The binder covered a patch of strands, with their flanking helices and loops, on an alpha/beta hydrolase fold-3 domain-containing protein from Perkinsus olseni. This surface was rich in charged side chains, with a leucine, a tyrosine and a pair of alanines set among them. The binder was a nanobody (VHH) of 126 residues. All structures here were modelled, and every effect on binding is a prediction drawn from them, not a measurement.

Target sequence: MGVSPERIAIAGDSAGGDMAVLALVQLRNKKIPLPGCACLLSPWVDLADKVDYFDQTPQQTPRELPGSESVTSSSRRGSSRRRKSSYDQGAYTCVDYLPADLVVDFAQLAIGDISADDPRVSAMYADLRGLPDMLIHAGQAELLLPQIERFAAKFSAQKSDRVELEYREFEDMVHVFQLFSFCCGPDEAPNRSLSDIADFIQRHTQPRVVSDNGNPLS

Starting nanobody: QVQLQESGGGLVMTGGSLRLSCAVSGRTSSIALTAWFRQAPGKEREFVSGMSWRLGITYSADSVKDRFTISRDKTKNTVYLQMNSLKPEDTAVYYCAADDRFISGRRLKAERFEYWGQGTQVTVSS

This is the structural model for those sequences.
Amino acid sequence: MGVSPERIAIAGDSAGGDMAVLALVQLRNKKIPLPGCACLLSPWVDLADKVDYFDQTPQQTPRELPGSESVTSSSRRGSSRRRKSSYDQGAYTCVDYLPADLVVDFAQLAIGDISADDPRVSAMYADLRGLPDMLIHAGQAELLLPQIERFAAKFSAQKSDRVELEYREFEDMVHVFQLFSFCCGPDEAPNRSLSDIADFIQRHTQPRVVSDNGNPLS
Amino acid sequence: QVQLQESGGGLVMTGGSLRLSCAVSGRTSSIALTAWFRQAPGKEREFVSGMSWRLGITYSADSVKDRFTISRDKTKNTVYLQMNSLKPEDTAVYYCAADDRFISGRRLKAERFEYWGQGTQVTVSS
Repeated sequence: MGVSPERIAIAGDSAGGDMAVLALVQLRNKKIPLPGCACLLSPWVDLADKVDYFDQTPQQTPRELPGSESVTSSSRRGSSRRRKSSYDQGAYTCVDYLPADLVVDFAQLAIGDISADDPRVSAMYADLRGLPDMLIHAGQAELLLPQIERFAAKFSAQKSDRVELEYREFEDMVHVFQLFSFCCGPDEAPNRSLSDIADFIQRHTQPRVVSDNGNPLS
Repeated sequence: QVQLQESGGGLVMTGGSLRLSCAVSGRTSSIALTAWFRQAPGKEREFVSGMSWRLGITYSADSVKDRFTISRDKTKNTVYLQMNSLKPEDTAVYYCAADDRFISGRRLKAERFEYWGQGTQVTVSS
């Protein structure tokens, strides 16, 4: 190809983010030179995650109450609004356009007979050592935020100090919100995310500096 | 859009302890990283300790990692630096800084941070 691997960036969103990481794991395992960096947008990296849209306030109180207050007295109060999520910091997951049952169904179709927590299909369970510099962006209102946070934390713990993680959450944004950049101003989150990604790629696809006298990385 | 206000500085004897506070206000929902920097007279501002707000990760410069602990109270949006076993070389102005990106590394440079407090003086006497 004529292009040095360190000048290559790999990127993926959602399931493509998972595939990008798994490809890097394969290159590392085969001792093939890695791309300079990876950019993951709302990566779907844990196919075993049973994302649940219901408010998971203390599990001690099951979601009832379809008939629990069929008491006719309550019928005119519209008390249905007393449910709110506290299972995450902002309940943003409940407003994502990506429904949880669809995510579970797609995961099952994609993996067939392989277990959803197999590291060959879910990057969450792979060894993340030796992977390149990584950018991860997520929406604070997206369904997958909890697993994305877990993945970013795992990568940060396993990477060497020479490898950079840049992680950013975008307030009020949903799954793969960058898709809406064409209808947003340059200062709005979809375009700010794309600008950050471009800057990251530029910084992390430069050849490593090597001095002629063998000085370490001067 | 984000304001940082440090407090808790002062004079303390060698071997003593001090806890700095940084109140974070304004539009804090996007904050991903807070850190403490310090600047001694005639020296450049240096990284002390930092923490992710989203990932539960903390890290500190090697010179302080056994003595200083960074933490956060989410209900008050306040970041703390607990400083134990203080030495005269810890004398400096301590600054709180924040940014919307979490960036890994023990040698975070001050220029990577967008938001800054005014600083609080810590003086360690013999």

Residues were numbered sequentially along each chain, not by an antibody scheme. At the start, CDR3 ran along a target strand, with binder F102 and S104 making backbone hydrogen bonds to target Y167 and L165. Around them, binder D100, R106 and R112 formed salt bridges with target R168, D161 and E164, respectively. In CDR2, R54 paired with target E169, and L55 lay against target E149, A152 and Y167. From CDR1, R27 and S29 reached target E171. Each variant was built on the running best and compared with it.

S104E ranked about level with the starting design and was not kept. The CDR3 serine had hydrogen-bonded to target K159 and to the backbone of L165. Glutamate preserved the backbone-to-backbone pairing with L165, rested against K159 and reached target S156 with a new hydrogen bond. Nearby, binder R106 switched its salt bridge from target D161 to D133. The gains and losses appeared to cancel.

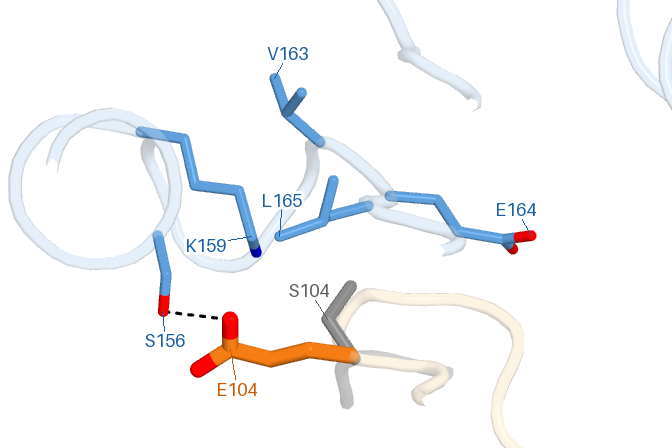
S104E is shown with target S156, K159 and L165, with the old side chain in gray, the new one in orange and target residues in blue. Dashes in these pictures mark polar contacts in a single prediction; the text follows the consensus of the predictions, so the two can differ.

A32F was predicted to impair binding. The CDR1 alanine had only grazed target Y167, whereas phenylalanine lay against E169. New contacts appeared elsewhere, including salt bridges from binder R54 and R101 to target E149 and E166, but binder S29 lost its hydrogen bonds to target Q140 and E171. The bulky ring may have displaced its own loop.

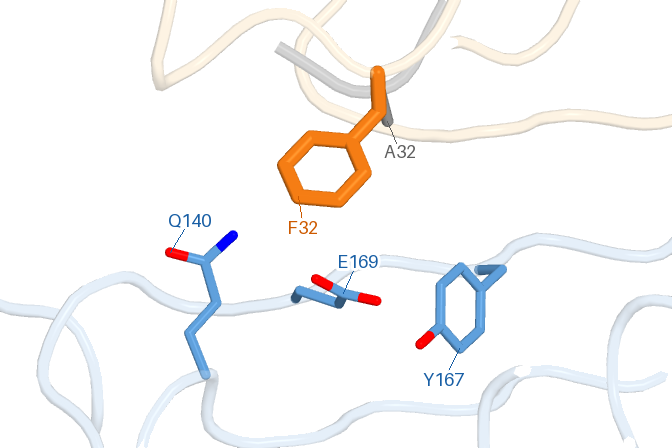
A32F is shown beside target Q140, Y167 and E169.

R54L ranked far lower than the starting design. Leucine still touched target Y167 and E169 from CDR2, but could not replace the arginine's salt bridge to E169. Binder S29 also lost its backbone hydrogen bond to target Q140. A likely reading was that this acidic corner suited a positive side chain much better than a hydrocarbon, which covers a carboxylate without compensating its charge.

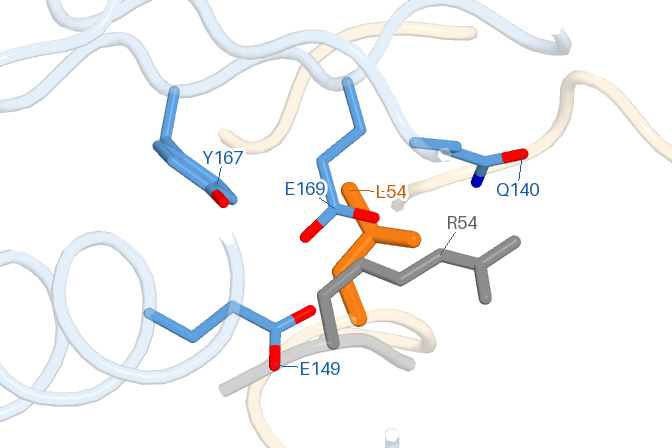
R54L is drawn with target E149, Y167 and E169.

S104Q was expected to enhance affinity, and it became the running best. Glutamine kept the backbone pairing with target L165 and traded the serine's other contacts for a hydrogen bond to S156 and packing against K159. Binder R106 exchanged its salt bridge with target D161 for a backbone hydrogen bond, while binder S29 let go of target Q140. Glutamate had made the same contacts at position 104 without benefit, so the neutral amide probably fitted better near the target's acidic D161 and E164.

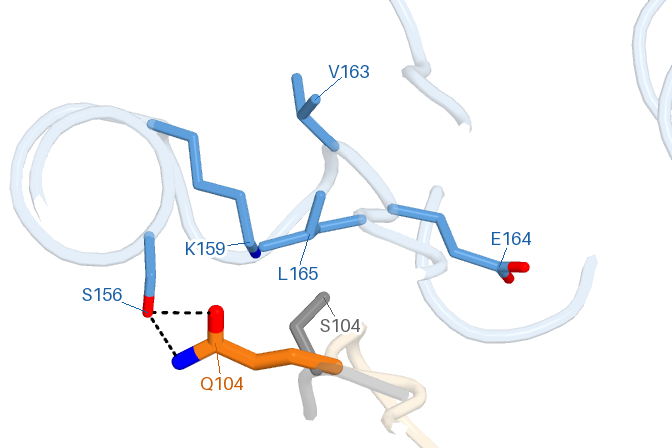
S104Q is shown among target S156, K159, E164 and L165.

With Q104Y, the nanobody was much less likely to bind, by the model. Tyrosine retained the pairing with target L165 and the packing against K159, and added a backbone hydrogen bond to that lysine. The bond to target S156 disappeared, however. A rigid ring seemed unable to place a polar group where the flexible glutamine had.

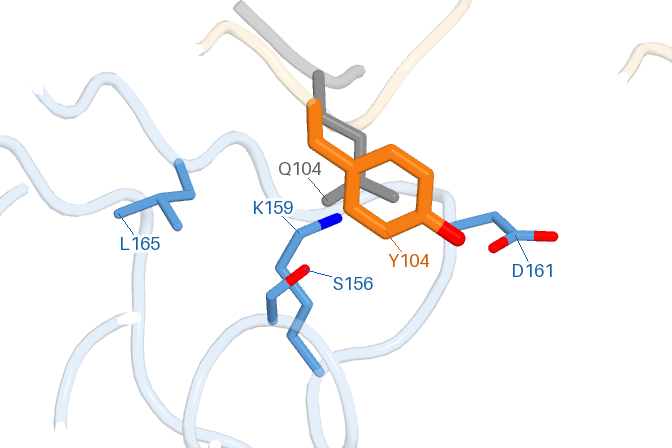
Q104Y appears with target S156, K159, D161 and L165.

S29I/F102Q/R107P was predicted to impair binding severely. In the running best, binder S29 had hydrogen-bonded to target E171, F102 had covered target L165 and Y167, and R107 had touched target N215. The variant could not be placed reliably on the target, so its contacts were unknown. Losing the aromatic ring at the centre of the interface was a plausible cause, but could not be separated from the other substitutions.

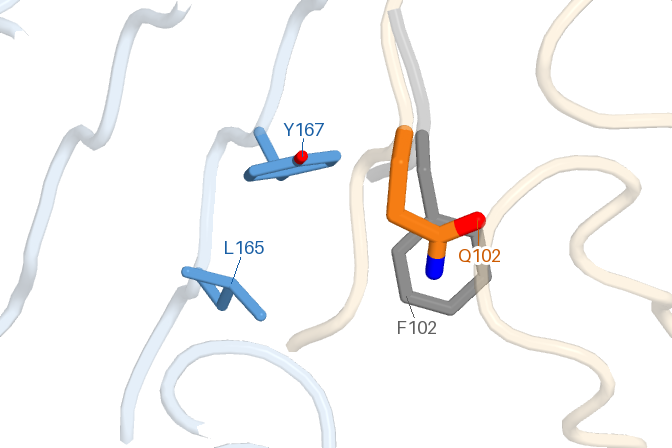
F102Q is shown with target L165 and Y167.

R54K/L55Y/K109R was expected to be a much weaker binder. Lysine formed salt bridges with target E149 and E169, but tyrosine only brushed those residues, where leucine had sat against E149, A152 and Y167. Binder position 109 made no lasting target contact with either side chain, and binder S29 lost its bond to target E171. The missing leucine packing was a reasonable suspect, though it was not tested alone.

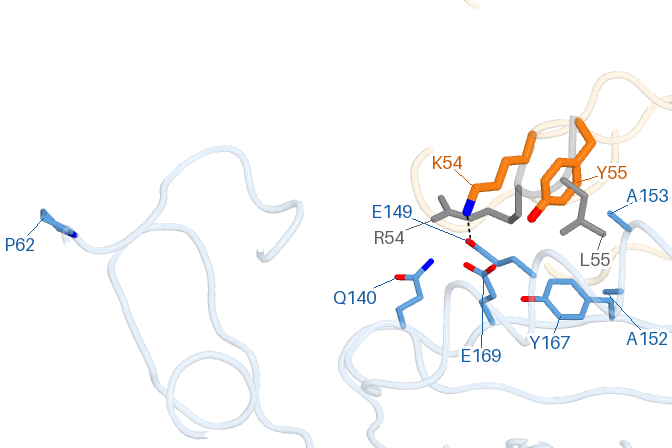
R54K and L55Y are drawn near target E149, A152, Y167 and E169.

G105S/R106P ranked higher and was carried forward with Q104. The CDR3 glycine had merely skimmed the target, whereas serine lay against target E164 and hydrogen-bonded to it. Proline gave up the backbone bond to target D161 and rested on R162, while binder I103 eased away from target E164. Removing a glycine and adding a proline may also have stiffened the loop in a suitable shape. Neither substitution could be credited separately.

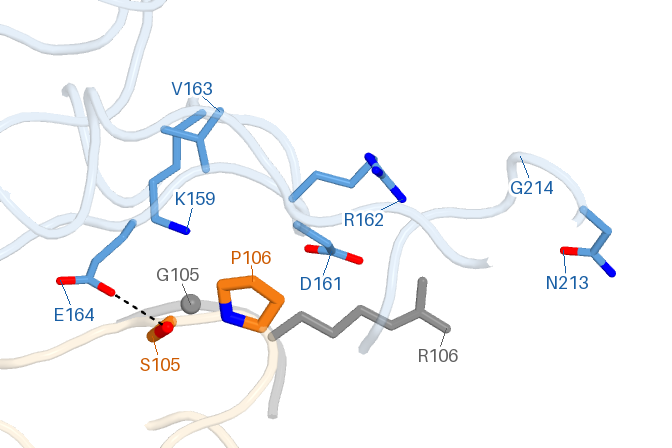
G105S and R106P are shown with target D161, R162, V163 and E164.

L55R/D100Y/R101Y was expected to reduce affinity sharply. Binder Y101 made extensive contacts, including hydrogen bonds to target H137 and D196, and binder R55 gained a salt bridge to target E149. Against that, position 55 no longer covered target A152 and Y167, and binder Y100 touched target R168 without the aspartate's salt bridge. Binder R54 and I57 also lost packing. The new polar contacts apparently did not repay these losses.

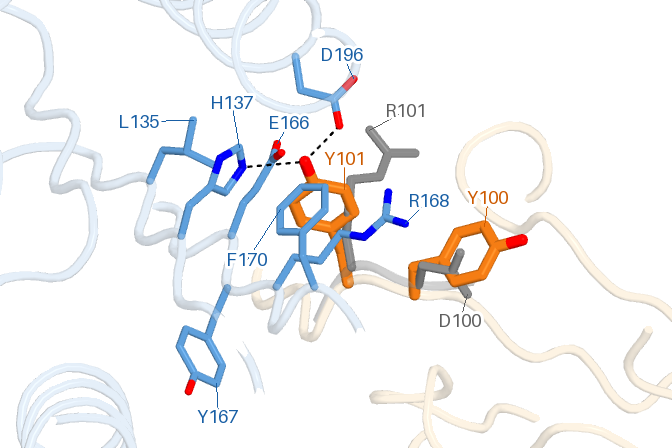
D100Y and R101Y appear beside target H137, E166, R168 and D196.

R101L/F102A ranked far below the running best. Binder R101 had stretched across target E166 and R168, and F102 across L165 and Y167, but no dependable arrangement emerged for their replacements. Any relief from removing a positive charge near target R203 was evidently insufficient. Loss of F102 had again coincided with an uncertain complex, which suggested an anchoring role without isolating it.

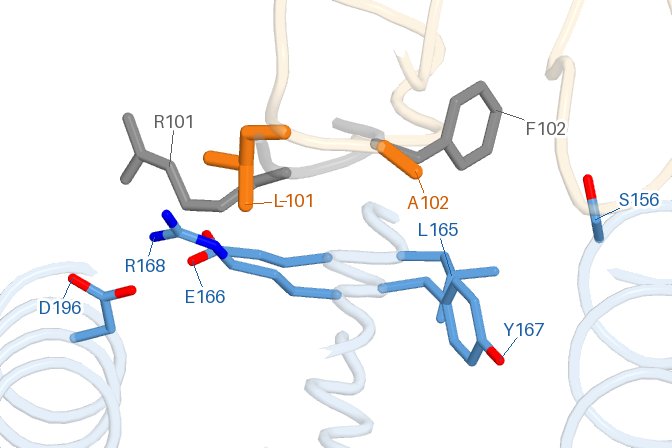
R101L and F102A are drawn with target L165, E166, Y167 and R168.

D100E left predicted affinity essentially unchanged, and the running best stayed as it was. Both acids formed a salt bridge from CDR3 to target R168. The extra methylene seemed to be tolerated, but brought no new partner in this variant.

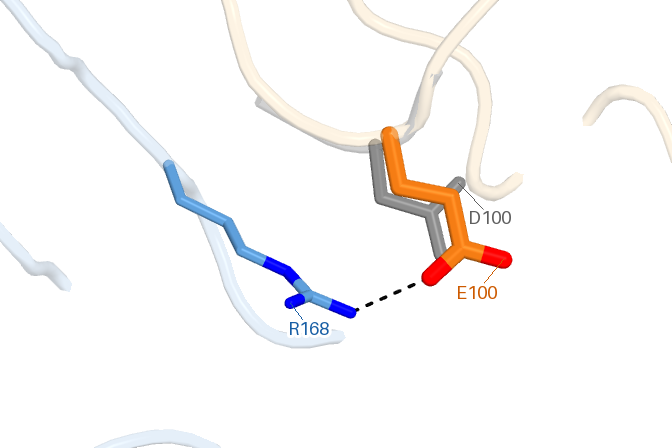
D100E is shown with target R168.

By the model, I103R made binding far less likely. Isoleucine had made only glancing contact with target E164, L165 and E166, and the variant had no trustworthy placement, so contacts did not explain the result. Although two target glutamates lay nearby, position 103 sat between the binder residues that paired with the target strand. A beta-branched hydrophobic residue may have helped hold that stretch in shape.

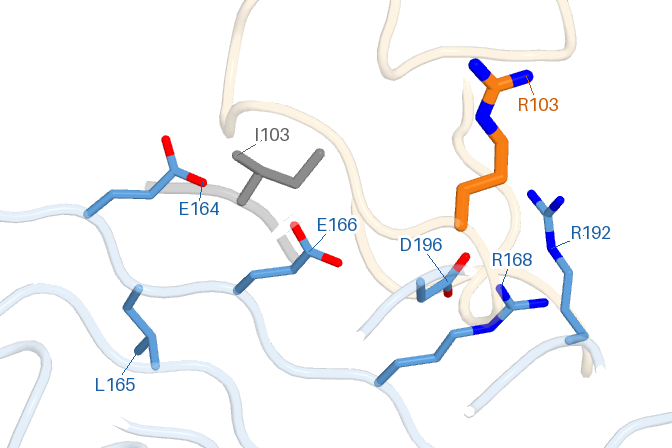
I103R, laid onto the earlier design's pose, is shown with target E164, L165, E166 and R168.

R54K/D100E ranked about the same as the running best and was not adopted. Lysine remained against target E169 but lacked the arginine's salt bridge, while glutamate bridged to both target R168 and R192. A loss at one site may have offset a gain at the other. Set beside R54L, the result also suggested that positive charge at binder position 54 mattered more than one particular salt bridge.

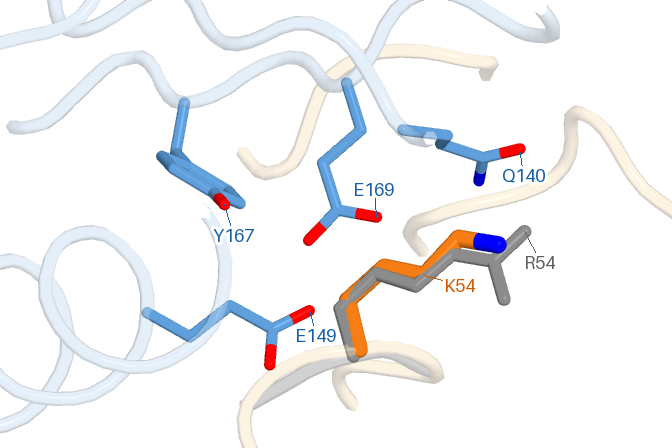
R54K is drawn among target Q140, E149, Y167 and E169.

A large drop in affinity was expected for S29D/A32V/R54K. In the running best, binder S29 hydrogen-bonded to target Q140 and E171, but aspartate held no stable contact, and neither did valine at position 32. Lysine kept the salt bridge to target E169. Like charges also drew together, binder D62 near target D161 and binder R101 near target R168. Repulsion between the new aspartate and target E171, or crowding by valine, could have unsettled CDR1.

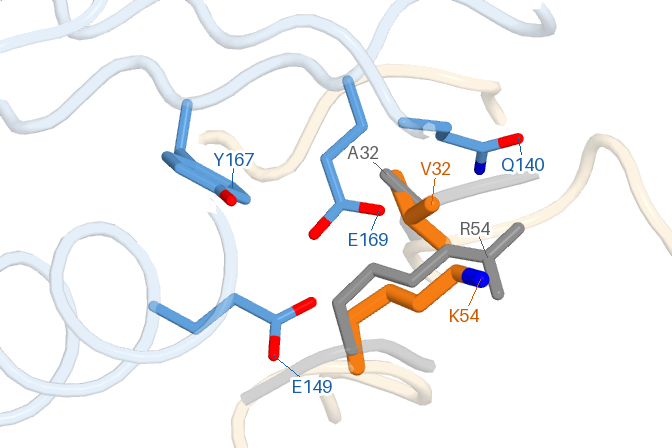
A32V and R54K are shown near target Q140, Y167 and E169.

L55M/I103P/Q104F was much less likely to bind, according to the model, which found no reliable position for it. The substitutions replaced the leucine lying on target E149, A152 and Y167, put proline inside the strand-pairing segment of CDR3, and removed the amide that bonded to target S156. Any of these could have contributed.

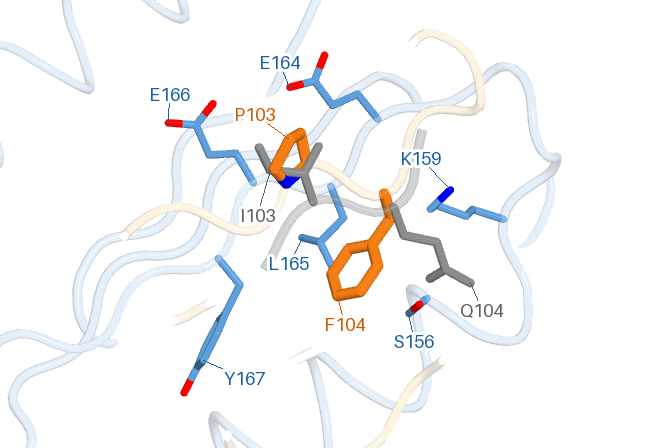
I103P and Q104F appear with target S156, K159, E164 and L165.

R101T/Q104V was predicted to impair binding greatly. Threonine still touched target E166 and R168, and removed the positive charge near R203. Valine kept the backbone pairing with target L165 and the contact with K159, but could not hydrogen-bond to S156. That loss echoed Q104Y, although shortening binder R101 might also have been costly.

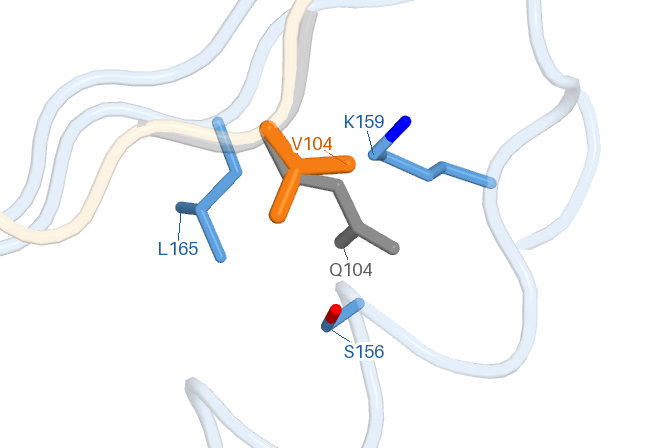
Q104V is drawn with target S156, K159 and L165.

A32G/D100E/F113L was expected to be a stronger binder and became the running best. Glutamate lay along target R168 and formed salt bridges with both R168 and R192, where aspartate had reached only R168. Neither G32 nor L113 of the binder had a persistent target contact. Binder R112 gained packing against target R203, while framework D62 came near the like-charged target D161. Since D100E alone had made no clear difference, the smaller residues at 32 and 113 may have helped the loops settle, though their separate effects were unknown.

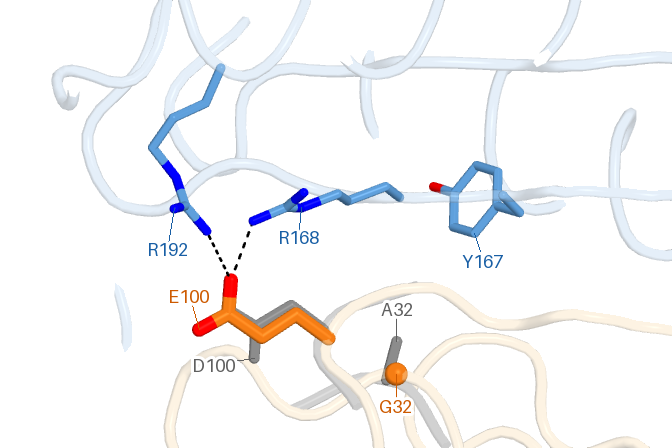
A32G and D100E are shown with target Y167, R168 and R192.

The best design overall carried A32G/D100E/S104Q/G105S/R106P/F113L. It ranked far higher than the starting nanobody, and its interface was predicted with confidence.

Final nanobody: QVQLQESGGGLVMTGGSLRLSCAVSGRTSSIGLTAWFRQAPGKEREFVSGMSWRLGITYSADSVKDRFTISRDKTKNTVYLQMNSLKPEDTAVYYCAADERFIQSPRLKAERLEYWGQGTQVTVSS

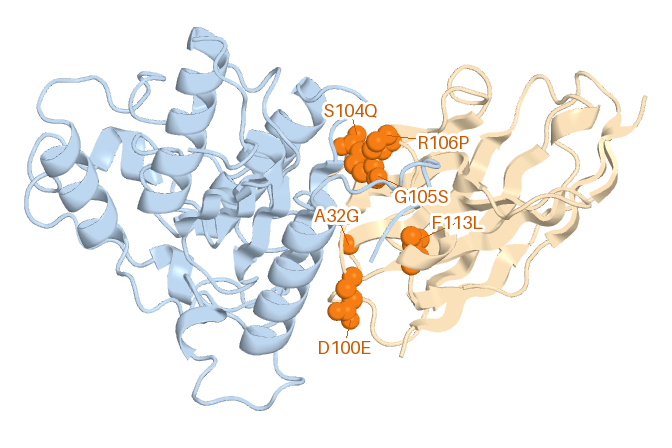
The whole final complex is shown with the target in pale blue, the binder in pale orange and the side chains that differ from the start as orange spheres.

Taken together, the predictions favored a binder whose CDR3 paired with the backbone of target L165 and Y167. The preferred segment had phenylalanine at 102 covering those residues, isoleucine at 103, and a neutral glutamine at 104 reaching target S156. Glutamine was the only gain traced to a single substitution. Serine at 105 and proline at 106 were favored as a pair, against target E164 and R162. An acid at 100 met target R168, with glutamate also able to reach R192, and the arginines at binder positions 101 and 112 stayed beside the strand's glutamates.

Outside CDR3, the predictions favored a positive side chain at binder position 54 near target E169, leucine at 55 over target A152 and Y167, and a small residue at 32, with binder R27 and S29 holding target E171. They disfavored an aromatic ring at binder position 32 or 104, leucine at 54 and arginine at 103. Replacing binder S29, L55, R101 or F102 also went with large predicted losses, though only in combined variants. Added contacts did not reliably raise the ranking, especially when they came at the expense of existing packing or hydrogen bonds.